Designing a minibinder against a Eubacteriales acyltransferase

The site on this 1-acyl-sn-glycerol-3-phosphate acyltransferase is mostly aromatic and aliphatic, with basic residues along one edge. A binder has to cover that greasy surface and accommodate the charges while remaining a folded, soluble protein. Nothing here was measured: all structures and outcomes are computed predictions.

The target sequence is MGFYSFAKNICSSILRIKGYKVQGLENVPSEGPLIVACNHLSLWDPVIVGCALPRPIIYMAKSELFDIPFVGIIIKALHAFPVRRGQSDLAAIKKALTVLKNNAVLGIFPEGTRSETGELQEAMTGVVLIAEKSRAPVLPVKIYGSRGLLKQKRGAMGVVIGKPIYIDKITLPPDISDRRSWIAKKIMKAVDEI

The 90-residue helical binder starts as MIIALYRRMRRQGFSKLEAVLRSLGMLHLLYLMAAEDDDDPEDVAAFHAFISESGEELFDEALSEDDIGEETAREVREARRIWREQMRSQ

Computed backbone of the complex, before any changes:
Amino acid sequence: MGFYSFAKNICSSILRIKGYKVQGLENVPSEGPLIVACNHLSLWDPVIVGCALPRPIIYMAKSELFDIPFVGIIIKALHAFPVRRGQSDLAAIKKALTVLKNNAVLGIFPEGTRSETGELQEAMTGVVLIAEKSRAPVLPVKIYGSRGLLKQKRGAMGVVIGKPIYIDKITLPPDISDRRSWIAKKIMKAVDEI
Amino acid sequence: MIIALYRRMRRQGFSKLEAVLRSLGMLHLLYLMAAEDDDDPEDVAAFHAFISESGEELFDEALSEDDIGEETAREVREARRIWREQMRSQ
Repeated sequence: MGFYSFAKNICSSILRIKGYKVQGLENVPSEGPLIVACNHLSLWDPVIVGCALPRPIIYMAKSELFDIPFVGIIIKALHAFPVRRGQSDLAAIKKALTVLKNNAVLGIFPEGTRSETGELQEAMTGVVLIAEKSRAPVLPVKIYGSRGLLKQKRGAMGVVIGKPIYIDKITLPPDISDRRSWIAKKIMKAVDEI
Repeated sequence: MIIALYRRMRRQGFSKLEAVLRSLGMLHLLYLMAAEDDDDPEDVAAFHAFISESGEELFDEALSEDDIGEETAREVREARRIWREQMRSQ
């Protein structure tokens, strides 16, 4: 058993004891490239989504985490790869596209809880770029109750999985000049409303 | 407990050093996740103490094993030094 599966089994057992709820598992494509886009409320969120989905997730993580002794070791073992904040990170984009070319699941958890913050909008535009180049569907995922997980009441948290968004099939309104920005807002809205 | 996690990794074929290093990573990551979510400084401090002590228990367990080799023991002691510095800076 690989380390990802080992860690997932342990974390899943803990989350089941907490009574976490998972809705929309039928919406997860069983195979092929997939981008998971999730509203990020807490550092627990990637763990919770990784346990809920039946397919292993490869995570994009801040490059700073990889420099922390022992933490870098564990997140590499959990198939995370570094991404730098700010300007375009061509190495991170190339790695993300390679993950999807291998028919794997890429997890993107943008910082921020507000759909209209410039940082969240910029992160989602990056999701659209990767989805366009890979032709991978975007799976909107919403987490609730993950803040303060160790103190949460049984049954107070969960995951809602929306229907996949196939961005190559989206028809833009005729007056829209910035396709990626408009699609990014659509994905953010889908995460928020499910 | 962290020792049970270490022993489970060992049963699955991870080397002593790898099992120690991954266990320390899980402890530190757990601390970071829980500390970010908790607004009560007394609770965060208690959790920090628990995490720090769990690491020390792990070092004691690994270094006390009869079959630990000299090179592995040296590496585990170096990890202990780094761990103590990391926990002190947190």

Every swap is in the binder, and each round is compared with the parent sequence, meaning the best design up to that point.

Round 1 is G25Y, at a glycine in binder helix 2 that grazes target F70, V71 and I74. The predicted effect on binding is strongly detrimental. The variant cannot be placed reliably on the target, probably because this close approach leaves no room for a ring.

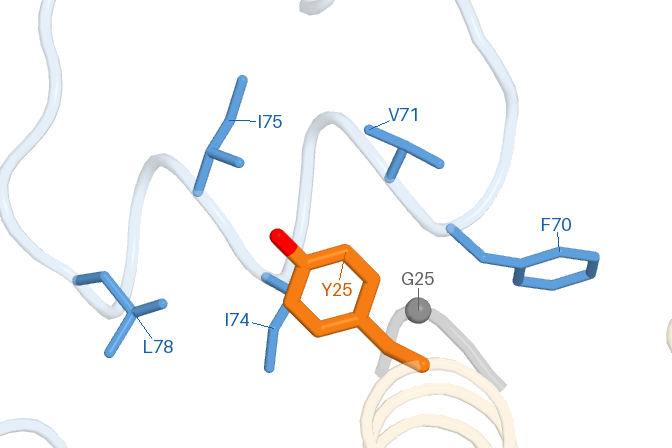
G25Y laid onto the parent's pose near target F70, V71 and I74, with the old side chain gray, the new one orange and target residues blue. Dashes in these pictures mark polar contacts in a single prediction; the description keeps to bonds found in a majority of the models.

Round 2 is L29Q/D38E. Binder L29 lightly touches target V71, I74 and I75, and loop residue D38 forms a salt bridge with target K151. With both swaps in place, the binder is predicted to fall far below the parent. No dependable pose emerges. A polar amide facing aliphatic residues is a plausible cause, though the swaps are not separated.

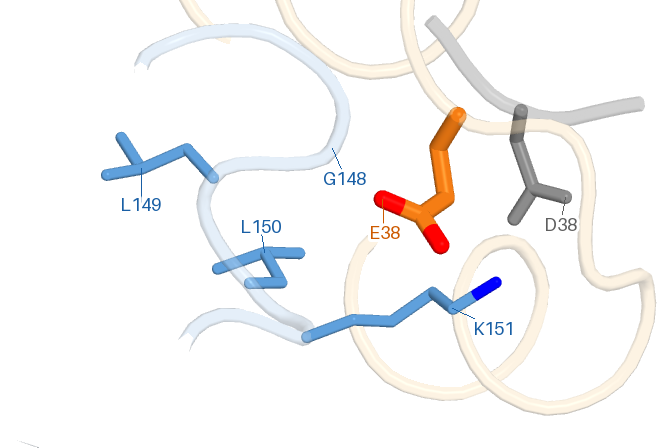
D38E beside target L149, L150 and K151.

Round 3 is M26E/D37R. Binder M26 rests on target I74, while D37 forms a salt bridge with target R147 and hydrogen bonds to W44 and the G148 backbone. Predicted binding deteriorates sharply, and the placement becomes uncertain. Either swap could be responsible: one brings charge to a nonpolar surface, and the other sets arginine against arginine.

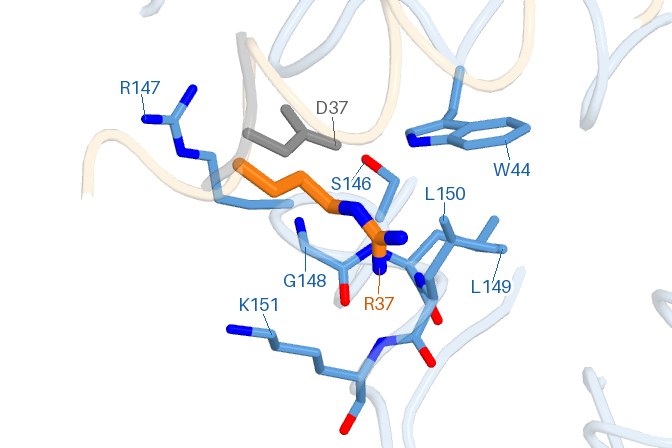
D37R laid onto the parent's pose near target W44, R147 and G148.

Round 4 is M33E, where the helix 2 methionine lies against target L43 and W44. The variant is predicted to be a far worse binder than the parent, with no settled pose. Covering those hydrophobic residues would likely cost a carboxylate its water with little in return.

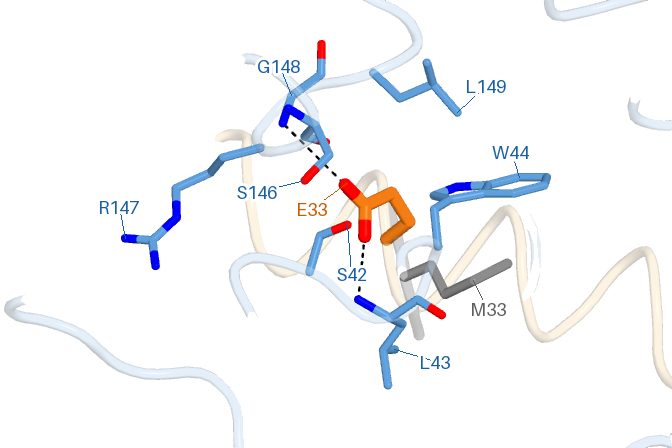
M33E near target L43, W44 and R147.

Round 5 is F47R, at a helix 3 phenylalanine touching target L150. This is a large predicted regression from the parent. Without a trustworthy pose the cause is unclear, but arginine may disturb the binder's own packing or sit poorly near the target's basic edge.

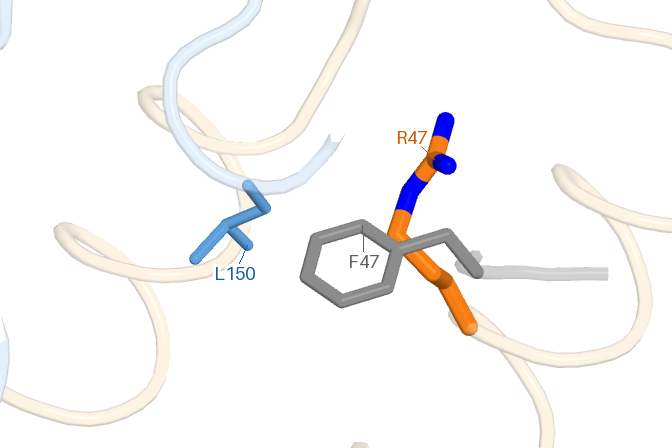
F47R beside target L150.

Round 6 is G25A/A79L. Binder G25 skims target F70, V71 and I74, and A79 in helix 4 meets the same F70. If both swaps are introduced, binding is expected to weaken greatly. No convincing complex forms. Both add bulk around one target ring, so crowding is likely, but neither can be blamed alone.

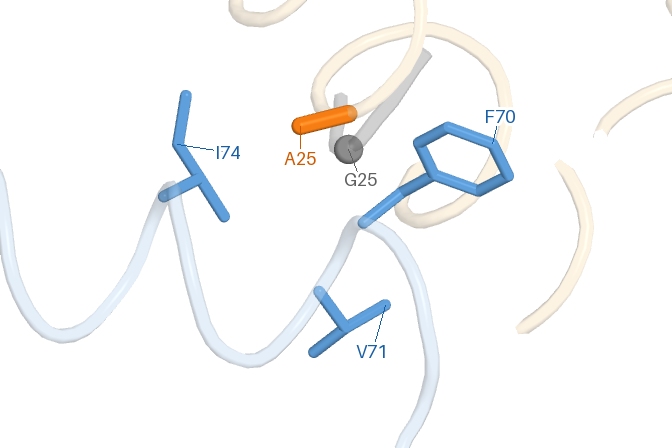
G25A facing target F70, V71 and I74.

Round 7 is G25V, at the same glycine facing target F70, V71 and I74. The predicted effect is again strongly detrimental, leaving the pose unresolved. Valine matches the surface chemically, so the three variants at this position together suggest a shortage of space.

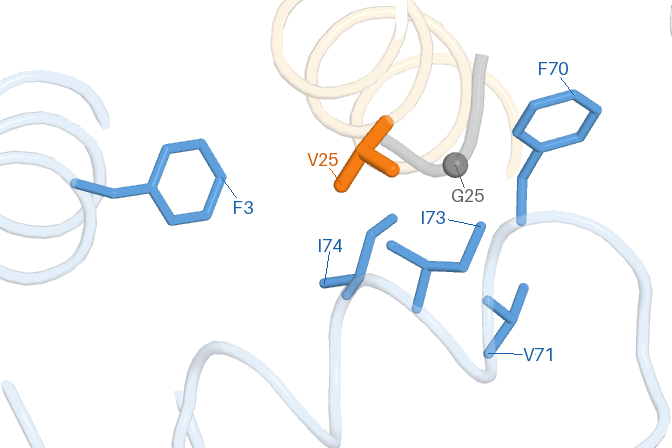
G25V near target F70, V71 and I74.

Round 8 is D37N, at the aspartate that engages target W44, R147 and G148. With this swap in place, the binder is predicted to underperform the parent. N37 only brushes target L41 through W44, R147 and G148, without the salt bridge or hydrogen bonds. Since the shape hardly changes, the carboxylate itself appears to matter.

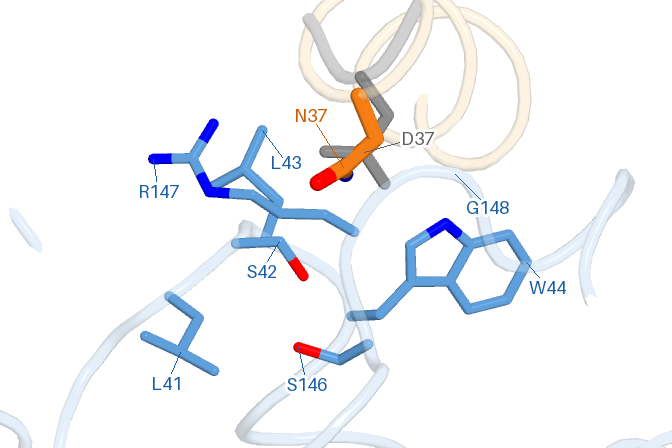
D37N among target W44, R147 and G148.

Round 9 is L29K, where the leucine sits lightly on target V71, I74 and I75. Predicted binding deteriorates severely, and no reliable arrangement is found. Together with the glutamine variant, this suggests that a long side chain with a polar tip is unwelcome over that patch.

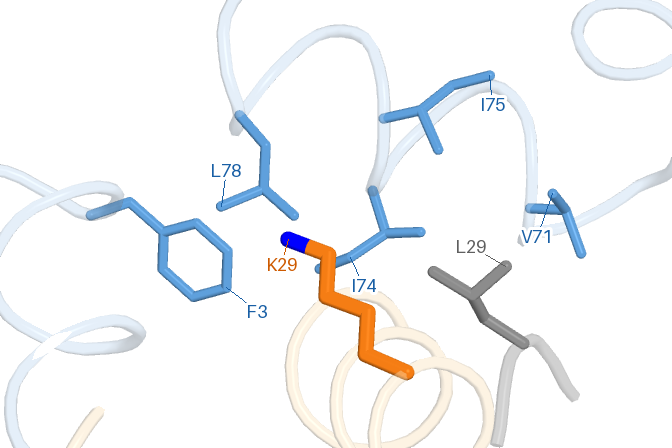
L29K laid onto the parent's pose near target V71, I74 and I75.

Round 10 is M9K, at a helix 1 methionine touching target F3 and F6. The variant is modelled as a much worse binder than the parent and has no well-defined pose. Lysine offers similar reach but probably pushes a charge between nonpolar surfaces.

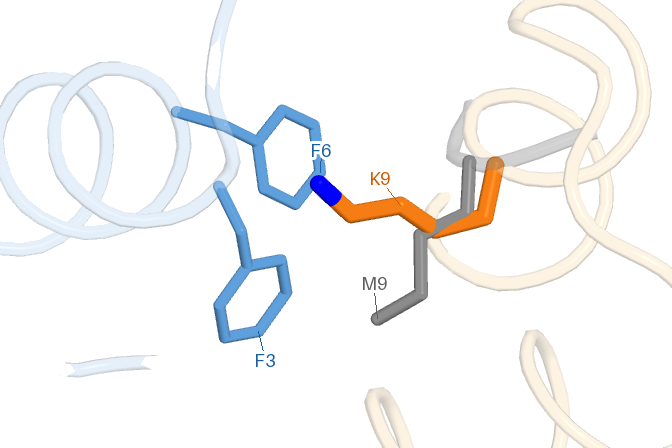
M9K laid onto the parent's pose beside target F3 and F6.

Round 11 is R8L, at a helix 1 arginine that leans on target F6. The prediction is an improvement on the parent. L8 keeps the F6 contact, and likely gives the ring a better hydrophobic partner without a charge to solvate. R8L enters the parent sequence.

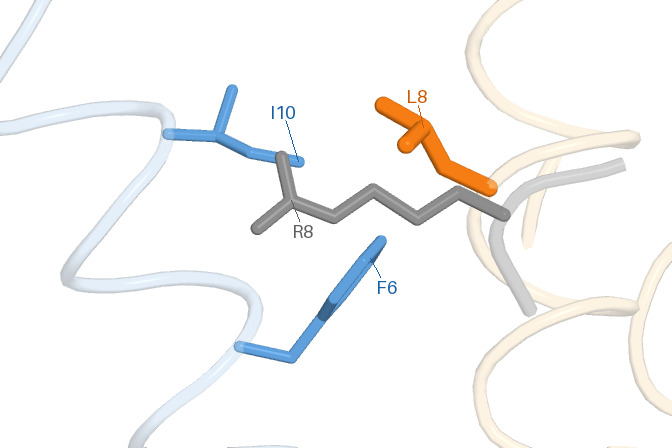
R8L near target F6 and I10.

Round 12 is D38S/Q86E. Binder D38 pairs with target K151, and Q86 in helix 4 touches target P69. If both swaps are introduced, binding is expected to stay about the same. E86 still meets P69, but S38 has no steady partner, and binder D37 loses its salt bridge to target R147. In exchange, binder H28 and D37 gain hydrogen bonds to the target backbone at P69 and L149 respectively, and binder L32 reaches target I68. Gains and losses may cancel, and neither swap is kept.

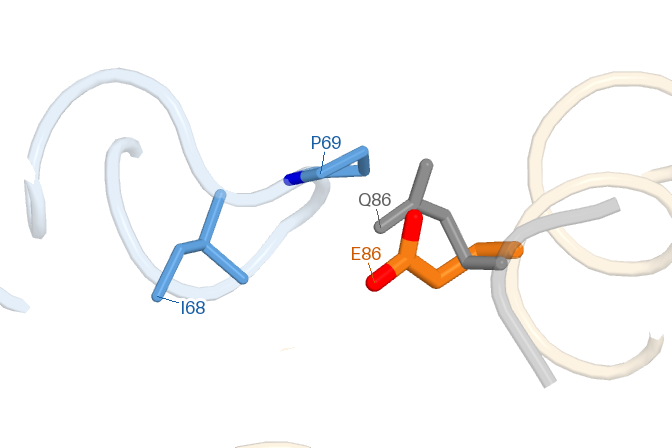
Q86E beside target I68 and P69.

Round 13 is R22Y/L29A, both in helix 2. Binder R22 lies on target F3 and I74, and L29 grazes target V71, I74 and I75. The predicted effect on binding is favorable. Y22 retains F3 and I74 and adds target I73 and A77, while A29 stays in light contact with V71 and I74. Nearby, binder F14 gains target F6 and M26 trades target I74 for I10; farther off, binder F47 leaves target L150. A broad ring plausibly suits this hydrophobic patch, and alanine adds no polar group, but the credit belongs to the pair. Both swaps are carried forward.

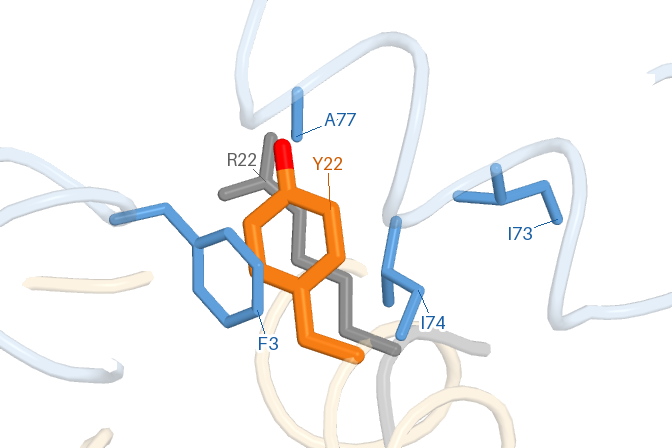
R22Y among target F3, I73, I74 and A77.

Round 14 is I82T, where the helix 4 isoleucine contacts target P69 and F70. With this swap in place, the binder is predicted to outperform the parent. T82 touches the same two residues, so the contacts do not explain the gain, though a smaller side chain may fit more easily. I82T joins the parent sequence.

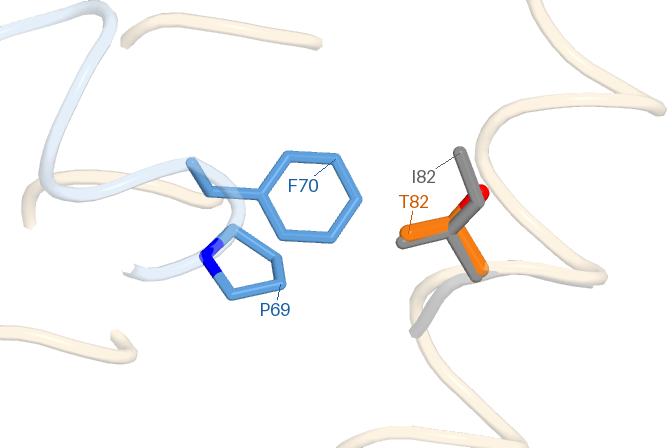
I82T against target P69 and F70.

Round 15 is L8V/M33V. Binder L8 touches target F6, and M33 touches target L43 and W44. Predicted binding deteriorates. Both valines keep those partners, but they are shorter and less comfortable in a helix, so either may fit less well. The parent is unchanged.

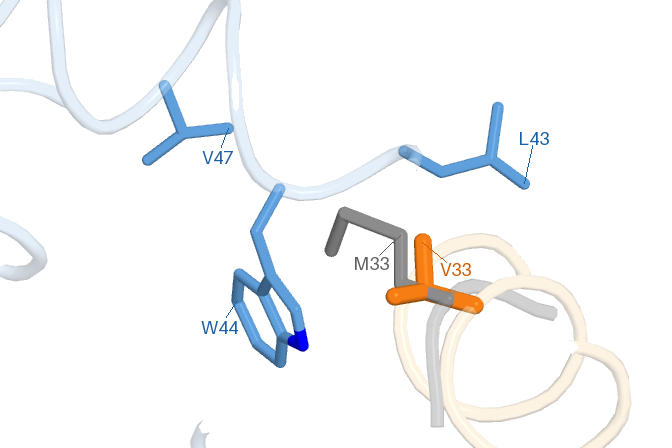
M33V near target L43, W44 and V47.

Round 16 is L32F, at a helix 2 leucine that rests on target I68 in the current parent. The variant is predicted to be a worse binder. F32 keeps I68 and adds target V71, so an extra contact is no guarantee of a gain, and the rigid ring may simply fit awkwardly. Leucine stays.

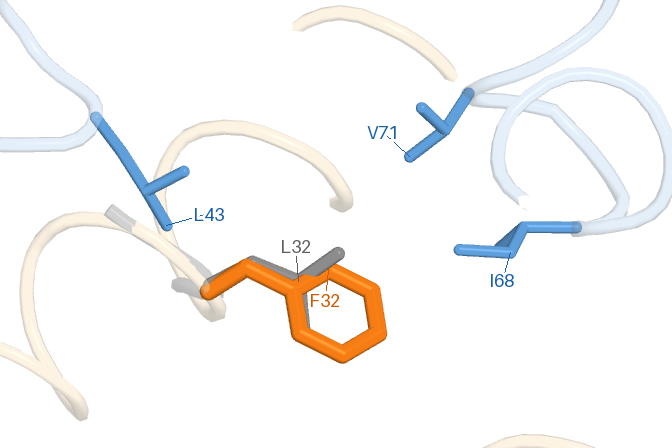
L32F beside target I68 and V71.

Round 17 is Q12A/D37E. Binder Q12 in helix 1 touches target M1 and F6, and D37 holds target W44, R147 and G148. This is a predicted regression from the parent. A12 retains only F6. E37 still touches R147 and bonds to the G148 backbone, but loses the W44 hydrogen bond and the salt bridge. Binder E36 pairs with R147 instead, and binder A79 loses target F70. Glutamate may be too long for this polar site, although Q12A could share the blame. Neither swap is kept.

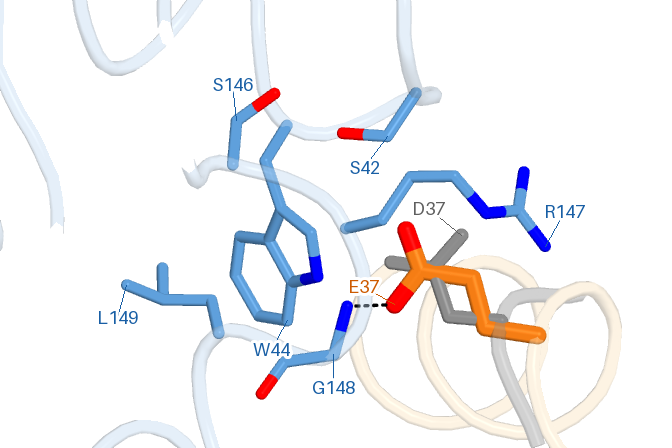
D37E near target W44, R147 and G148.

Round 18 is M33L, at the methionine lying on target L43 and W44. If this swap is introduced, binding is expected to weaken. L33 keeps both partners, but binder D37 loses its contact and salt bridge with target R147. Taken with the glutamate and valine variants, this suggests that a flexible, unbranched, nonpolar chain fits best here and may help position D37. Methionine stays.

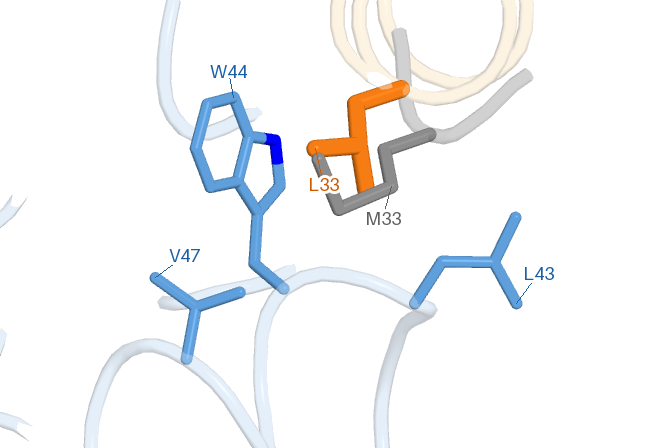
M33L near target L43, W44 and V47.

The best design overall is the round 14 sequence, carrying R8L/R22Y/L29A/I82T. It is predicted to bind far better than the starting design, and its interface is modelled with confidence.

Its sequence is MIIALYRLMRRQGFSKLEAVLYSLGMLHALYLMAAEDDDDPEDVAAFHAFISESGEELFDEALSEDDIGEETAREVREARRTWREQMRSQ

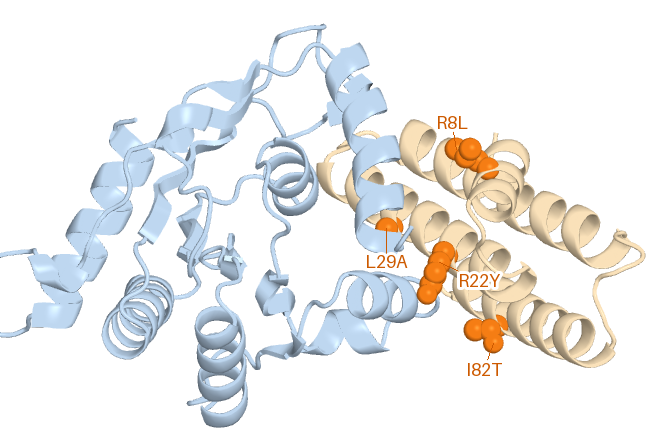
The final complex, with the target pale blue, the binder pale orange and side chains that differ from the start shown as orange spheres.

The predictions favor a binder that covers this target with closely fitted, mostly nonpolar side chains. Target F3 and F6 are met by binder L5, L8, M9 and F14, with leucine preferred to arginine at position 8. Target I73, I74 and A77 accommodate binder Y22, favored in combination with a small A29. Around target P69 and F70, the predictions favor glycine at binder position 25 and threonine over isoleucine at 82, alongside A79 and W83. Target I68 prefers leucine to phenylalanine at binder position 32, and target L43 and W44 prefer methionine at 33.

The main polar anchor is binder D37, whose short acidic side chain links target W44, R147 and G148. Binder D38 and D43 pair with target K151, although the D38 bridge appears less critical. The predictions argue against added bulk at binder position 25, lysine at 9 or 29, glutamate at 33, arginine at 47, and the replacements tried for D37.